# Substitutions in a minibinder against a DUF2267 protein

The target is a DUF2267 domain-containing protein from Streptomycetaceae.

Target sequence: MAGPQRKRGSPTVQWQQLIEQVRYSGRYATGEEAEDVLRAVLTVLGSHVSGDERCELARLLPVEAATILTAQIPLTEPLTAPGFVDAVARHLPPCTGPEARWATSTVLCLIAQLAGEDLSLRMLSELPRGYALLFGRAELTAAA

Starting binder sequence: SEREIREAYEKLLAVTDEIWDLLENNPIPSKAVSARIKELLAEHETLMKKLQSHGVGSLNGNQ

Co-folded model of the target and the binder:
Amino acid sequence: MAGPQRKRGSPTVQWQQLIEQVRYSGRYATGEEAEDVLRAVLTVLGSHVSGDERCELARLLPVEAATILTAQIPLTEPLTAPGFVDAVARHLPPCTGPEARWATSTVLCLIAQLAGEDLSLRMLSELPRGYALLFGRAELTAAA
Amino acid sequence: SEREIREAYEKLLAVTDEIWDLLENNPIPSKAVSARIKELLAEHETLMKKLQSHGVGSLNGNQ
Repeated sequence: MAGPQRKRGSPTVQWQQLIEQVRYSGRYATGEEAEDVLRAVLTVLGSHVSGDERCELARLLPVEAATILTAQIPLTEPLTAPGFVDAVARHLPPCTGPEARWATSTVLCLIAQLAGEDLSLRMLSELPRGYALLFGRAELTAAA
Repeated sequence: SEREIREAYEKLLAVTDEIWDLLENNPIPSKAVSARIKELLAEHETLMKKLQSHGVGSLNGNQ
């Protein structure tokens, strides 16, 4: 437990593998681009997950991703799904709306795969309607 | 083909935008709005399946 931050100098293999998964599935040219996208989406996501789901997700992610996620202060009122995409765009170098949408969906689909079905559905149930589309699901999720 | 993938993605974005607009403008949707959203969700699913059949990795939706 003591000194978990001592090895901050080198990224973990798990973090590098997650970046490569983003690069491959998002069709990015470089790991740097993929890392920017991954960090941007995790930053906005960290403001949108709380409670048990936040802790469970953080345990399933590489430490670098978990650190980004848990550093955020959850919003009292989560953004709408299009608002989420706009927020991601603000954390990226200048990009178009479609590019931000692609980046958001690429990362959120991978996060859902890592989280598994049950945790993904619990996270979606706490979000405004329409977020499921960003996770690659053709449904609205949570019953109103 | 490359053109088919691009066209499907552009349609997917438009369908998604319409769903989000309907949700934002109708916090308690009428029966007619709910029916329209269901139509759009079916289109969204069709487009996602089409993109997956062309090997588009970033749209790896569940089946």

Every structure here is computed rather than measured, so each effect on binding is a prediction too.

## Round 1: L41W

Is L41W positive, negative or null for predicted affinity?

Prediction: Strongly negative, most likely. Leu41, in the binder's second helix, rests against target loop residues Ala138, Glu139 and Leu140. With tryptophan, no reliable binding arrangement emerges, perhaps because the ring is too bulky. The starting sequence remains the working design.

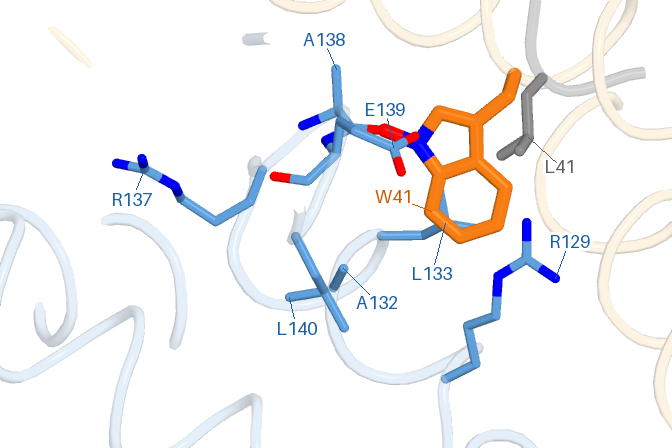
L41W beside target Ala138, Glu139 and Leu140, with the old side chain gray, the new one orange and target residues blue. The close-ups each come from a single predicted structure, whose polar contacts are dashed; the text goes by what most predictions agree on, which may be fewer bonds.

## Round 2: W20I

What's the verdict on W20I?

Prediction: Unfavourable, with much weaker binding expected. Trp20, in the binder's first helix, touches target Ala81, Pro82, Val85, Arg101 and Leu134 and hydrogen-bonds to the Gly130 backbone. Isoleucine's side chain offers neither a broad ring nor a hydrogen-bond donor. The variant cannot be placed confidently and is dropped.

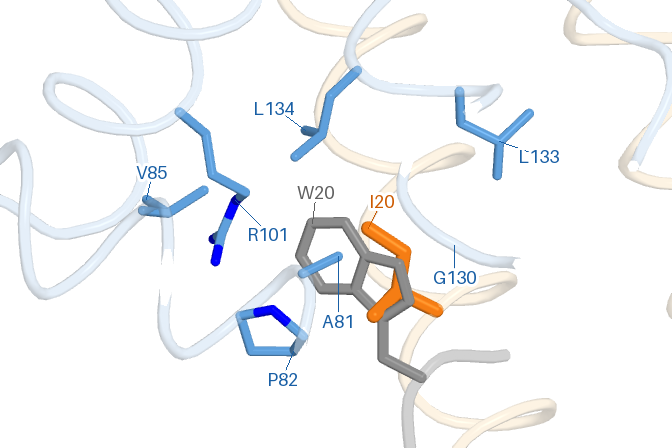
W20I among target Ala81, Pro82, Val85 and Gly130.

## Round 3: W20M

Which word fits the W20M variant's modelled binding: stronger or weaker?

Prediction: Much weaker. Its placement on the target is uncertain. Methionine is hydrophobic and flexible, but that apparently cannot replace tryptophan's flat face and its bond to target Gly130. Trp20 stays.

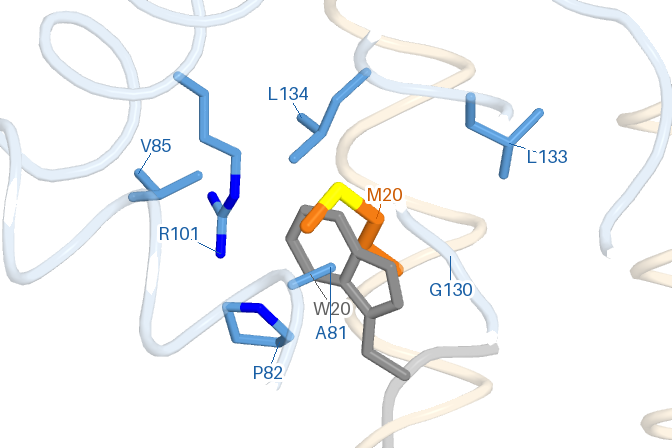
W20M among target Pro82, Arg101, Gly130 and Leu134.

## Round 4: I19R

In your opinion, does I19R push predicted affinity up or down?

Prediction: Sharply down. The binder's first-helix Ile19 leans on target Leu133. Arginine gives no dependable complex, plausibly because it brings charge into a nonpolar contact, and is rejected.

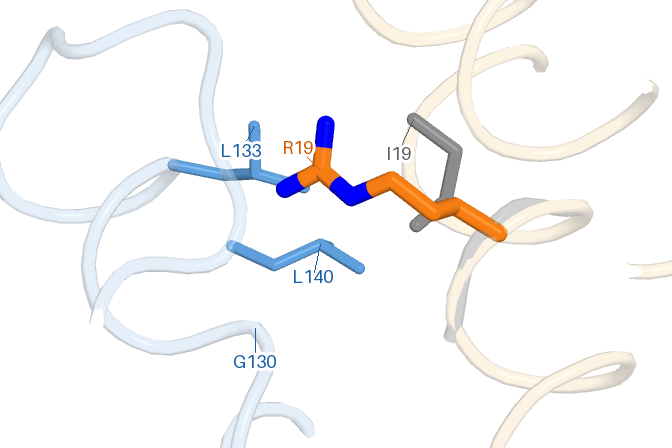
I19R laid onto the working design's pose, near target Gly130, Leu133 and Leu140.

## Round 5: M48S

Hypothetically, would M48S make binding worse or better?

Prediction: Neither, as modelled. The binder's second-helix Met48 touches target Gly136, whereas the shorter serine makes no lasting contact. That interaction seems dispensable, though the working design keeps methionine.

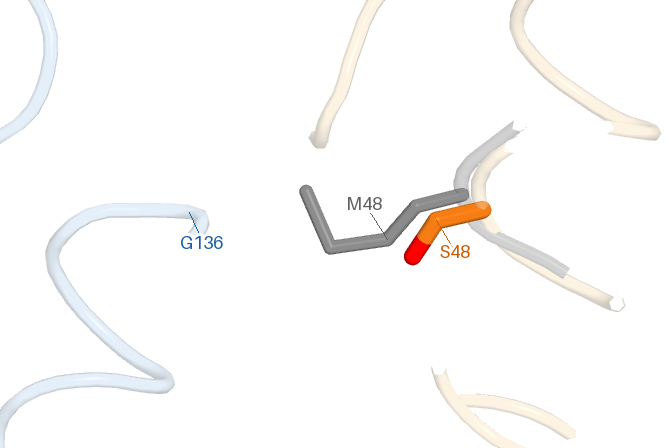
M48S near target Gly136.

## Round 6: L12K

Which bin does L12K belong in: stronger binder, weaker binder or no change?

Prediction: No appreciable change is expected. Neither residue at this first-helix position steadily contacts the target. The binder shifts, its Ile37 leaving target Leu140 and its Leu41 leaving Glu139, at little apparent cost. Lysine is not adopted.

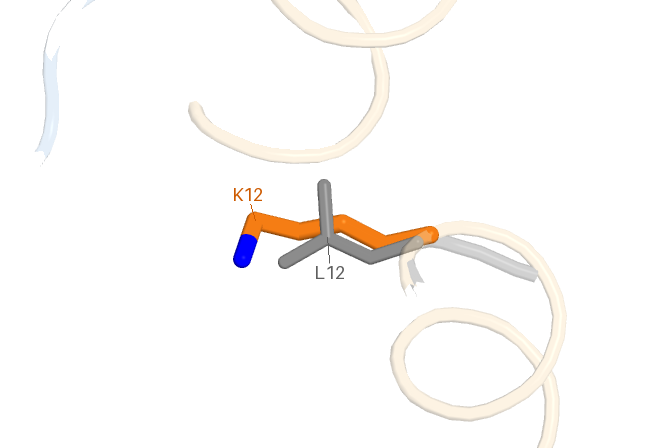
L12K, with no target residue near enough to draw.

## Round 7: L13E

How would you rate L13E for computed affinity: positive, negative or null?

Prediction: Negative, most likely. Like leucine, glutamate at this first-helix position touches target Pro98 and Arg101, but it forms no salt bridge. The binder moves: its Trp20 gains packing against target Gly130, while its Thr16 loses Leu133 and its Leu23 and Ile37 lose Leu140. Those losses may explain the decline. Leu13 stays.

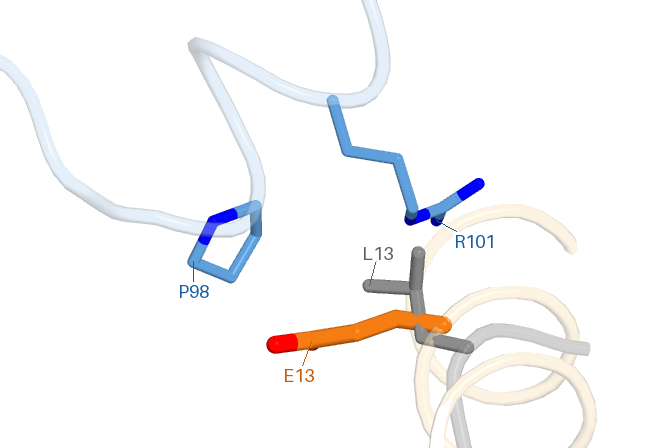
L13E beside target Pro98 and Arg101.

## Round 8: W20F

What's the verdict on W20F?

Prediction: Unfavourable, with weaker modelled binding. Phenylalanine cannot donate the hydrogen bond to target Gly130, and its complex is poorly defined. It fares less badly than isoleucine or methionine, suggesting that a ring helps, but Trp20 is retained.

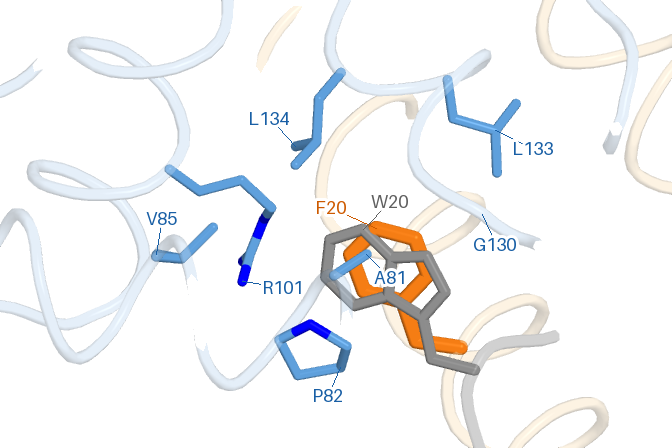
W20F among target Ala81, Pro82, Gly130 and Leu134.

## Round 9: A42K

Is stronger or weaker the word for the A42K variant's predicted binding?

Prediction: Neither; about equal. This second-helix position has no persistent target contact as alanine or lysine, which probably explains the tolerance. The working design is unchanged.

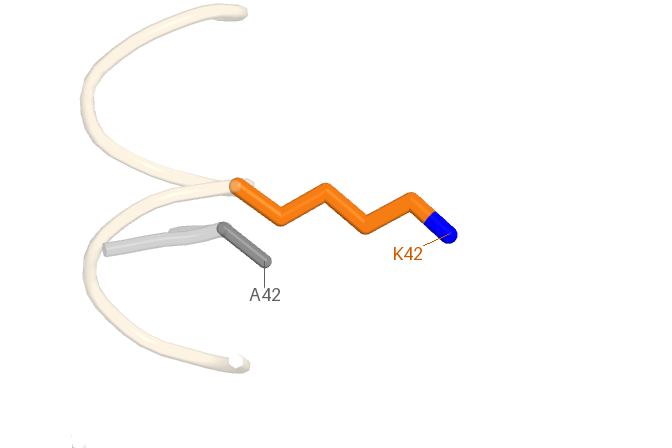
A42K, with no target residue within drawing range.

## Round 10: W20H

Would you say W20H moves computed affinity up or down?

Prediction: Down. Histidine keeps the hydrogen bond to target Gly130 and touches Ala81, Pro82, Gly130 and Leu134, but loses Val85 and Arg101. In a shifted pose, binder His44 reaches target Gly136, and binder Leu59 meets Leu114 and bonds through its backbone to Gln21. These additions apparently cannot offset the smaller ring, so Trp20 stays.

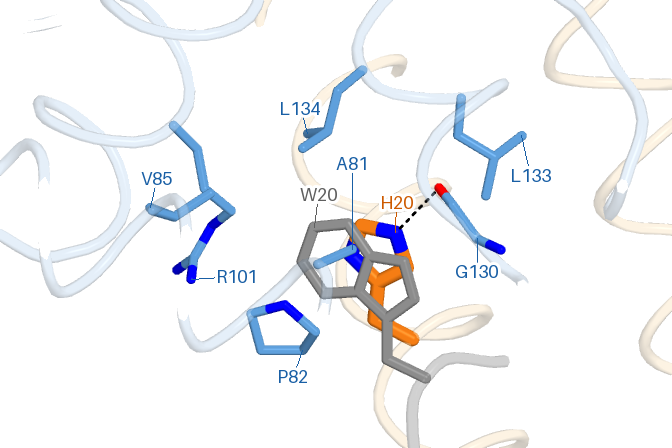
W20H among target Pro82, Val85, Arg101 and Gly130.

## Round 11: E45W

In principle, would E45W leave the binder worse or better at binding?

Prediction: Worse, as computed. Tryptophan preserves this second-helix position's contact with target Ala138, but the binder repositions, possibly to accommodate the bulk. Its Trp20 gains packing with target Gly130, while its Ile37 loses Leu140 and its Leu41 loses Glu139. Glu45 is kept.

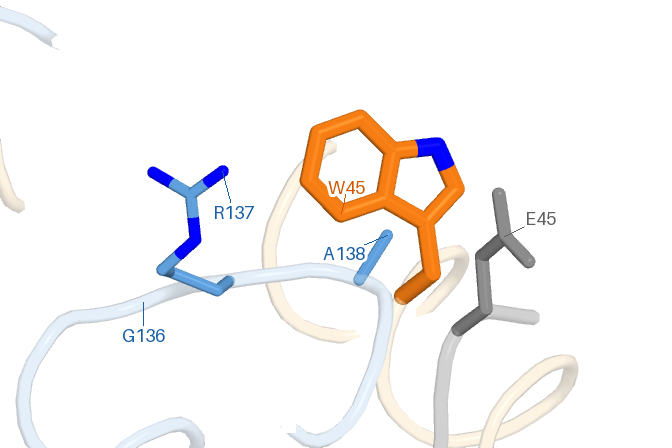
E45W beside target Gly136, Arg137 and Ala138.

## Round 12: Y9D

Where would you file Y9D: stronger binder, weaker binder or no change?

Prediction: A weaker binder is expected. The binder's first-helix Tyr9 lies against target Trp102. Small, charged aspartate presumably cannot reproduce that aromatic contact, and no trustworthy pose results. Tyr9 remains.

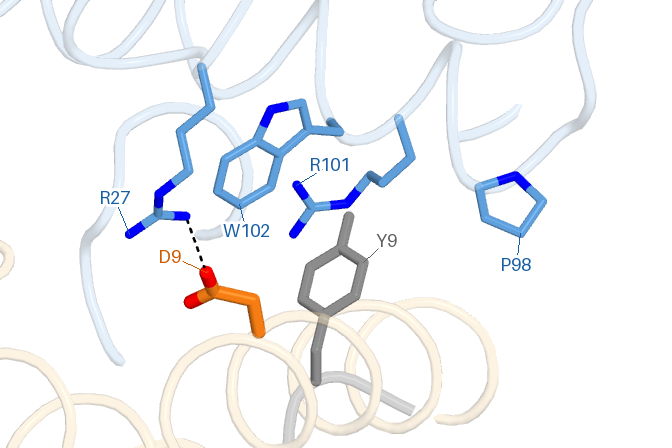
Y9D near target Arg27, Pro98 and Trp102.

## Round 13: T16F

Does T16F rate as positive, negative or null for modelled affinity?

Prediction: Strongly negative, most likely. The binder's first-helix Thr16 sits against target Leu133. Phenylalanine may overfill that space, although the uncertain complex cannot confirm this. Threonine stays.

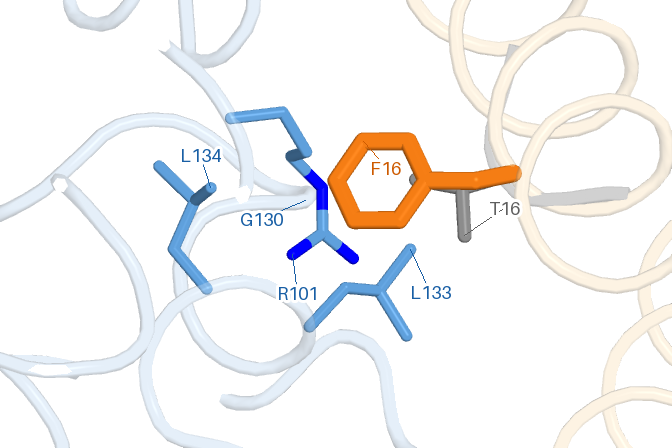
T16F laid onto the working design's pose, near target Arg101, Leu133 and Leu134.

## Round 14: L41F

What verdict does L41F receive?

Prediction: Unfavourable, with far weaker computed binding. As with tryptophan here, no convincing complex forms. The space beside target Ala138, Glu139 and Leu140 seems to suit leucine better than a rigid ring, and Leu41 is kept.

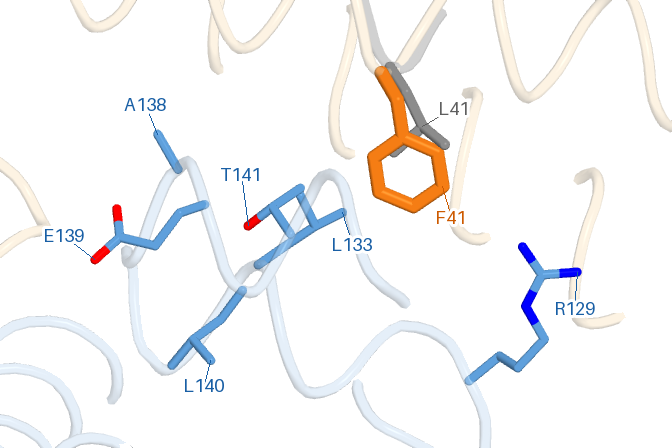
L41F beside target Ala138, Glu139 and Leu140.

## Round 15: I19D

Which describes the I19D variant's predicted binding: stronger or weaker?

Prediction: Far weaker. The binder finds no clear seat on the target. Both charges now fare badly here, suggesting that target Leu133 needs a nonpolar partner at this position. Ile19 stays.

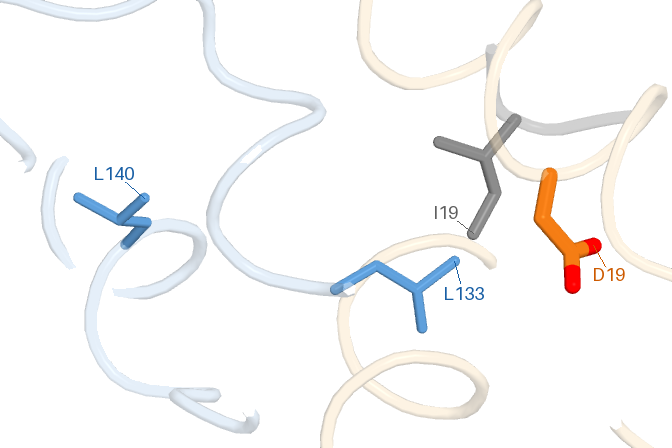
I19D near target Leu133 and Leu140.

## Round 16: N26G

In your view, does N26G send modelled affinity up or down?

Prediction: Neither direction, it seems. Asn26, in the loop between the binder's helices, only grazes target Arg129, so glycine probably gives up little by losing touch. The working design keeps asparagine.

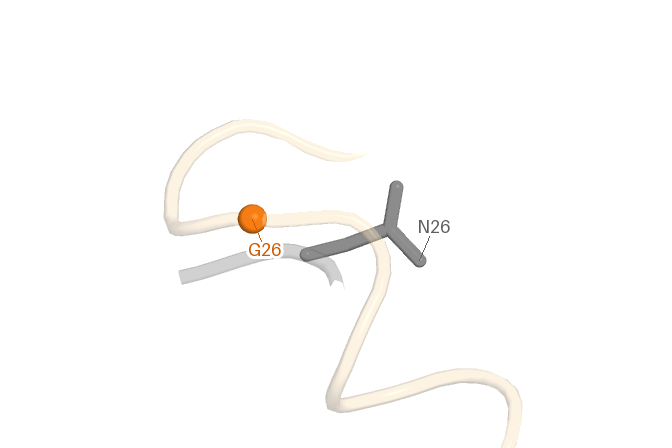
N26G, with no target residue close enough to show.

## Round 17: H44F

Hypothetically, would H44F make this binder worse or better at holding the target?

Prediction: Much better, as modelled. The binder's second-helix His44 touches only target Leu133. Phenylalanine keeps that contact and also lies along Gly136, Arg137 and Ala138, while binder Tyr9 gains a hydrogen bond to the backbone of target Trp102. The larger, less polar ring probably covers this stretch of helix and loop more fully. H44F enters the working design.

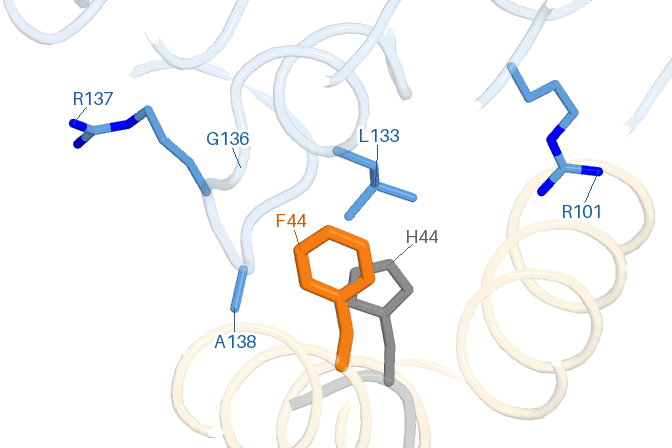
H44F beside target Leu133, Gly136, Arg137 and Ala138.

## Round 18: G57F

Added on top of H44F, does G57F sort as stronger binder, weaker binder or no change?

Prediction: A stronger binder is expected. Gly57, in the binder's tail, merely brushes target Ser25, Cys109 and Gln113. Phenylalanine settles against target Trp102, Ser105, Thr106 and Cys109, and its backbone hydrogen-bonds to that of Ser25. Binder Ile5 also reaches Trp102. The ring plausibly anchors the tail on a helical surface that glycine leaves uncovered. G57F is carried forward.

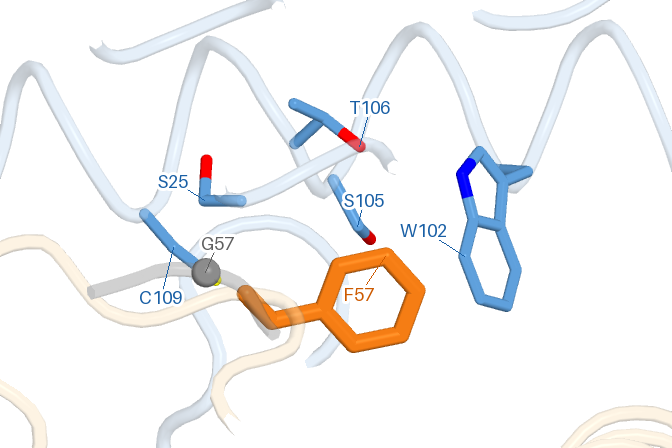
G57F among target Ser25, Trp102, Ser105, Thr106 and Cys109.

## What does this target want from a binder?

The best design is H44F/G57F, predicted to bind far better than the start, with a confidently modelled interface.

Final sequence: SEREIREAYEKLLAVTDEIWDLLENNPIPSKAVSARIKELLAEFETLMKKLQSHGVFSLNGNQ

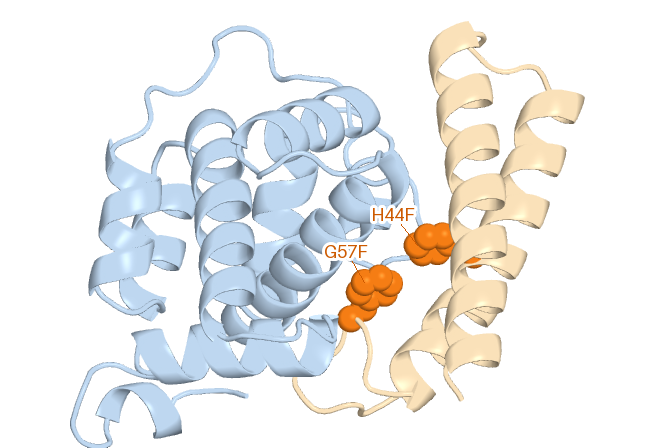
The final complex, target pale blue and binder pale orange, with the H44F/G57F side chains as orange spheres.

The predictions favour a largely hydrophobic binder face built around Trp20, which combines broad packing with a hydrogen bond to target Gly130. Around target Leu133 and the nearby loop, they favour the binder's compact Thr16, nonpolar Ile19, aliphatic Leu41 and aromatic Phe44. At target Trp102, they favour the rings of binder Tyr9 and Phe57, with Leu13 against neighbouring target Pro98 and Arg101.

They argue against shrinking Trp20, putting either charge at binder position 19, placing acids at 9 or 13, and adding bulky rings at 16, 41 or 45. The substitutions tried at 12, 26, 42 and 48 make little predicted difference. Added aromatic bulk appears to help only where open target surface is available to receive it.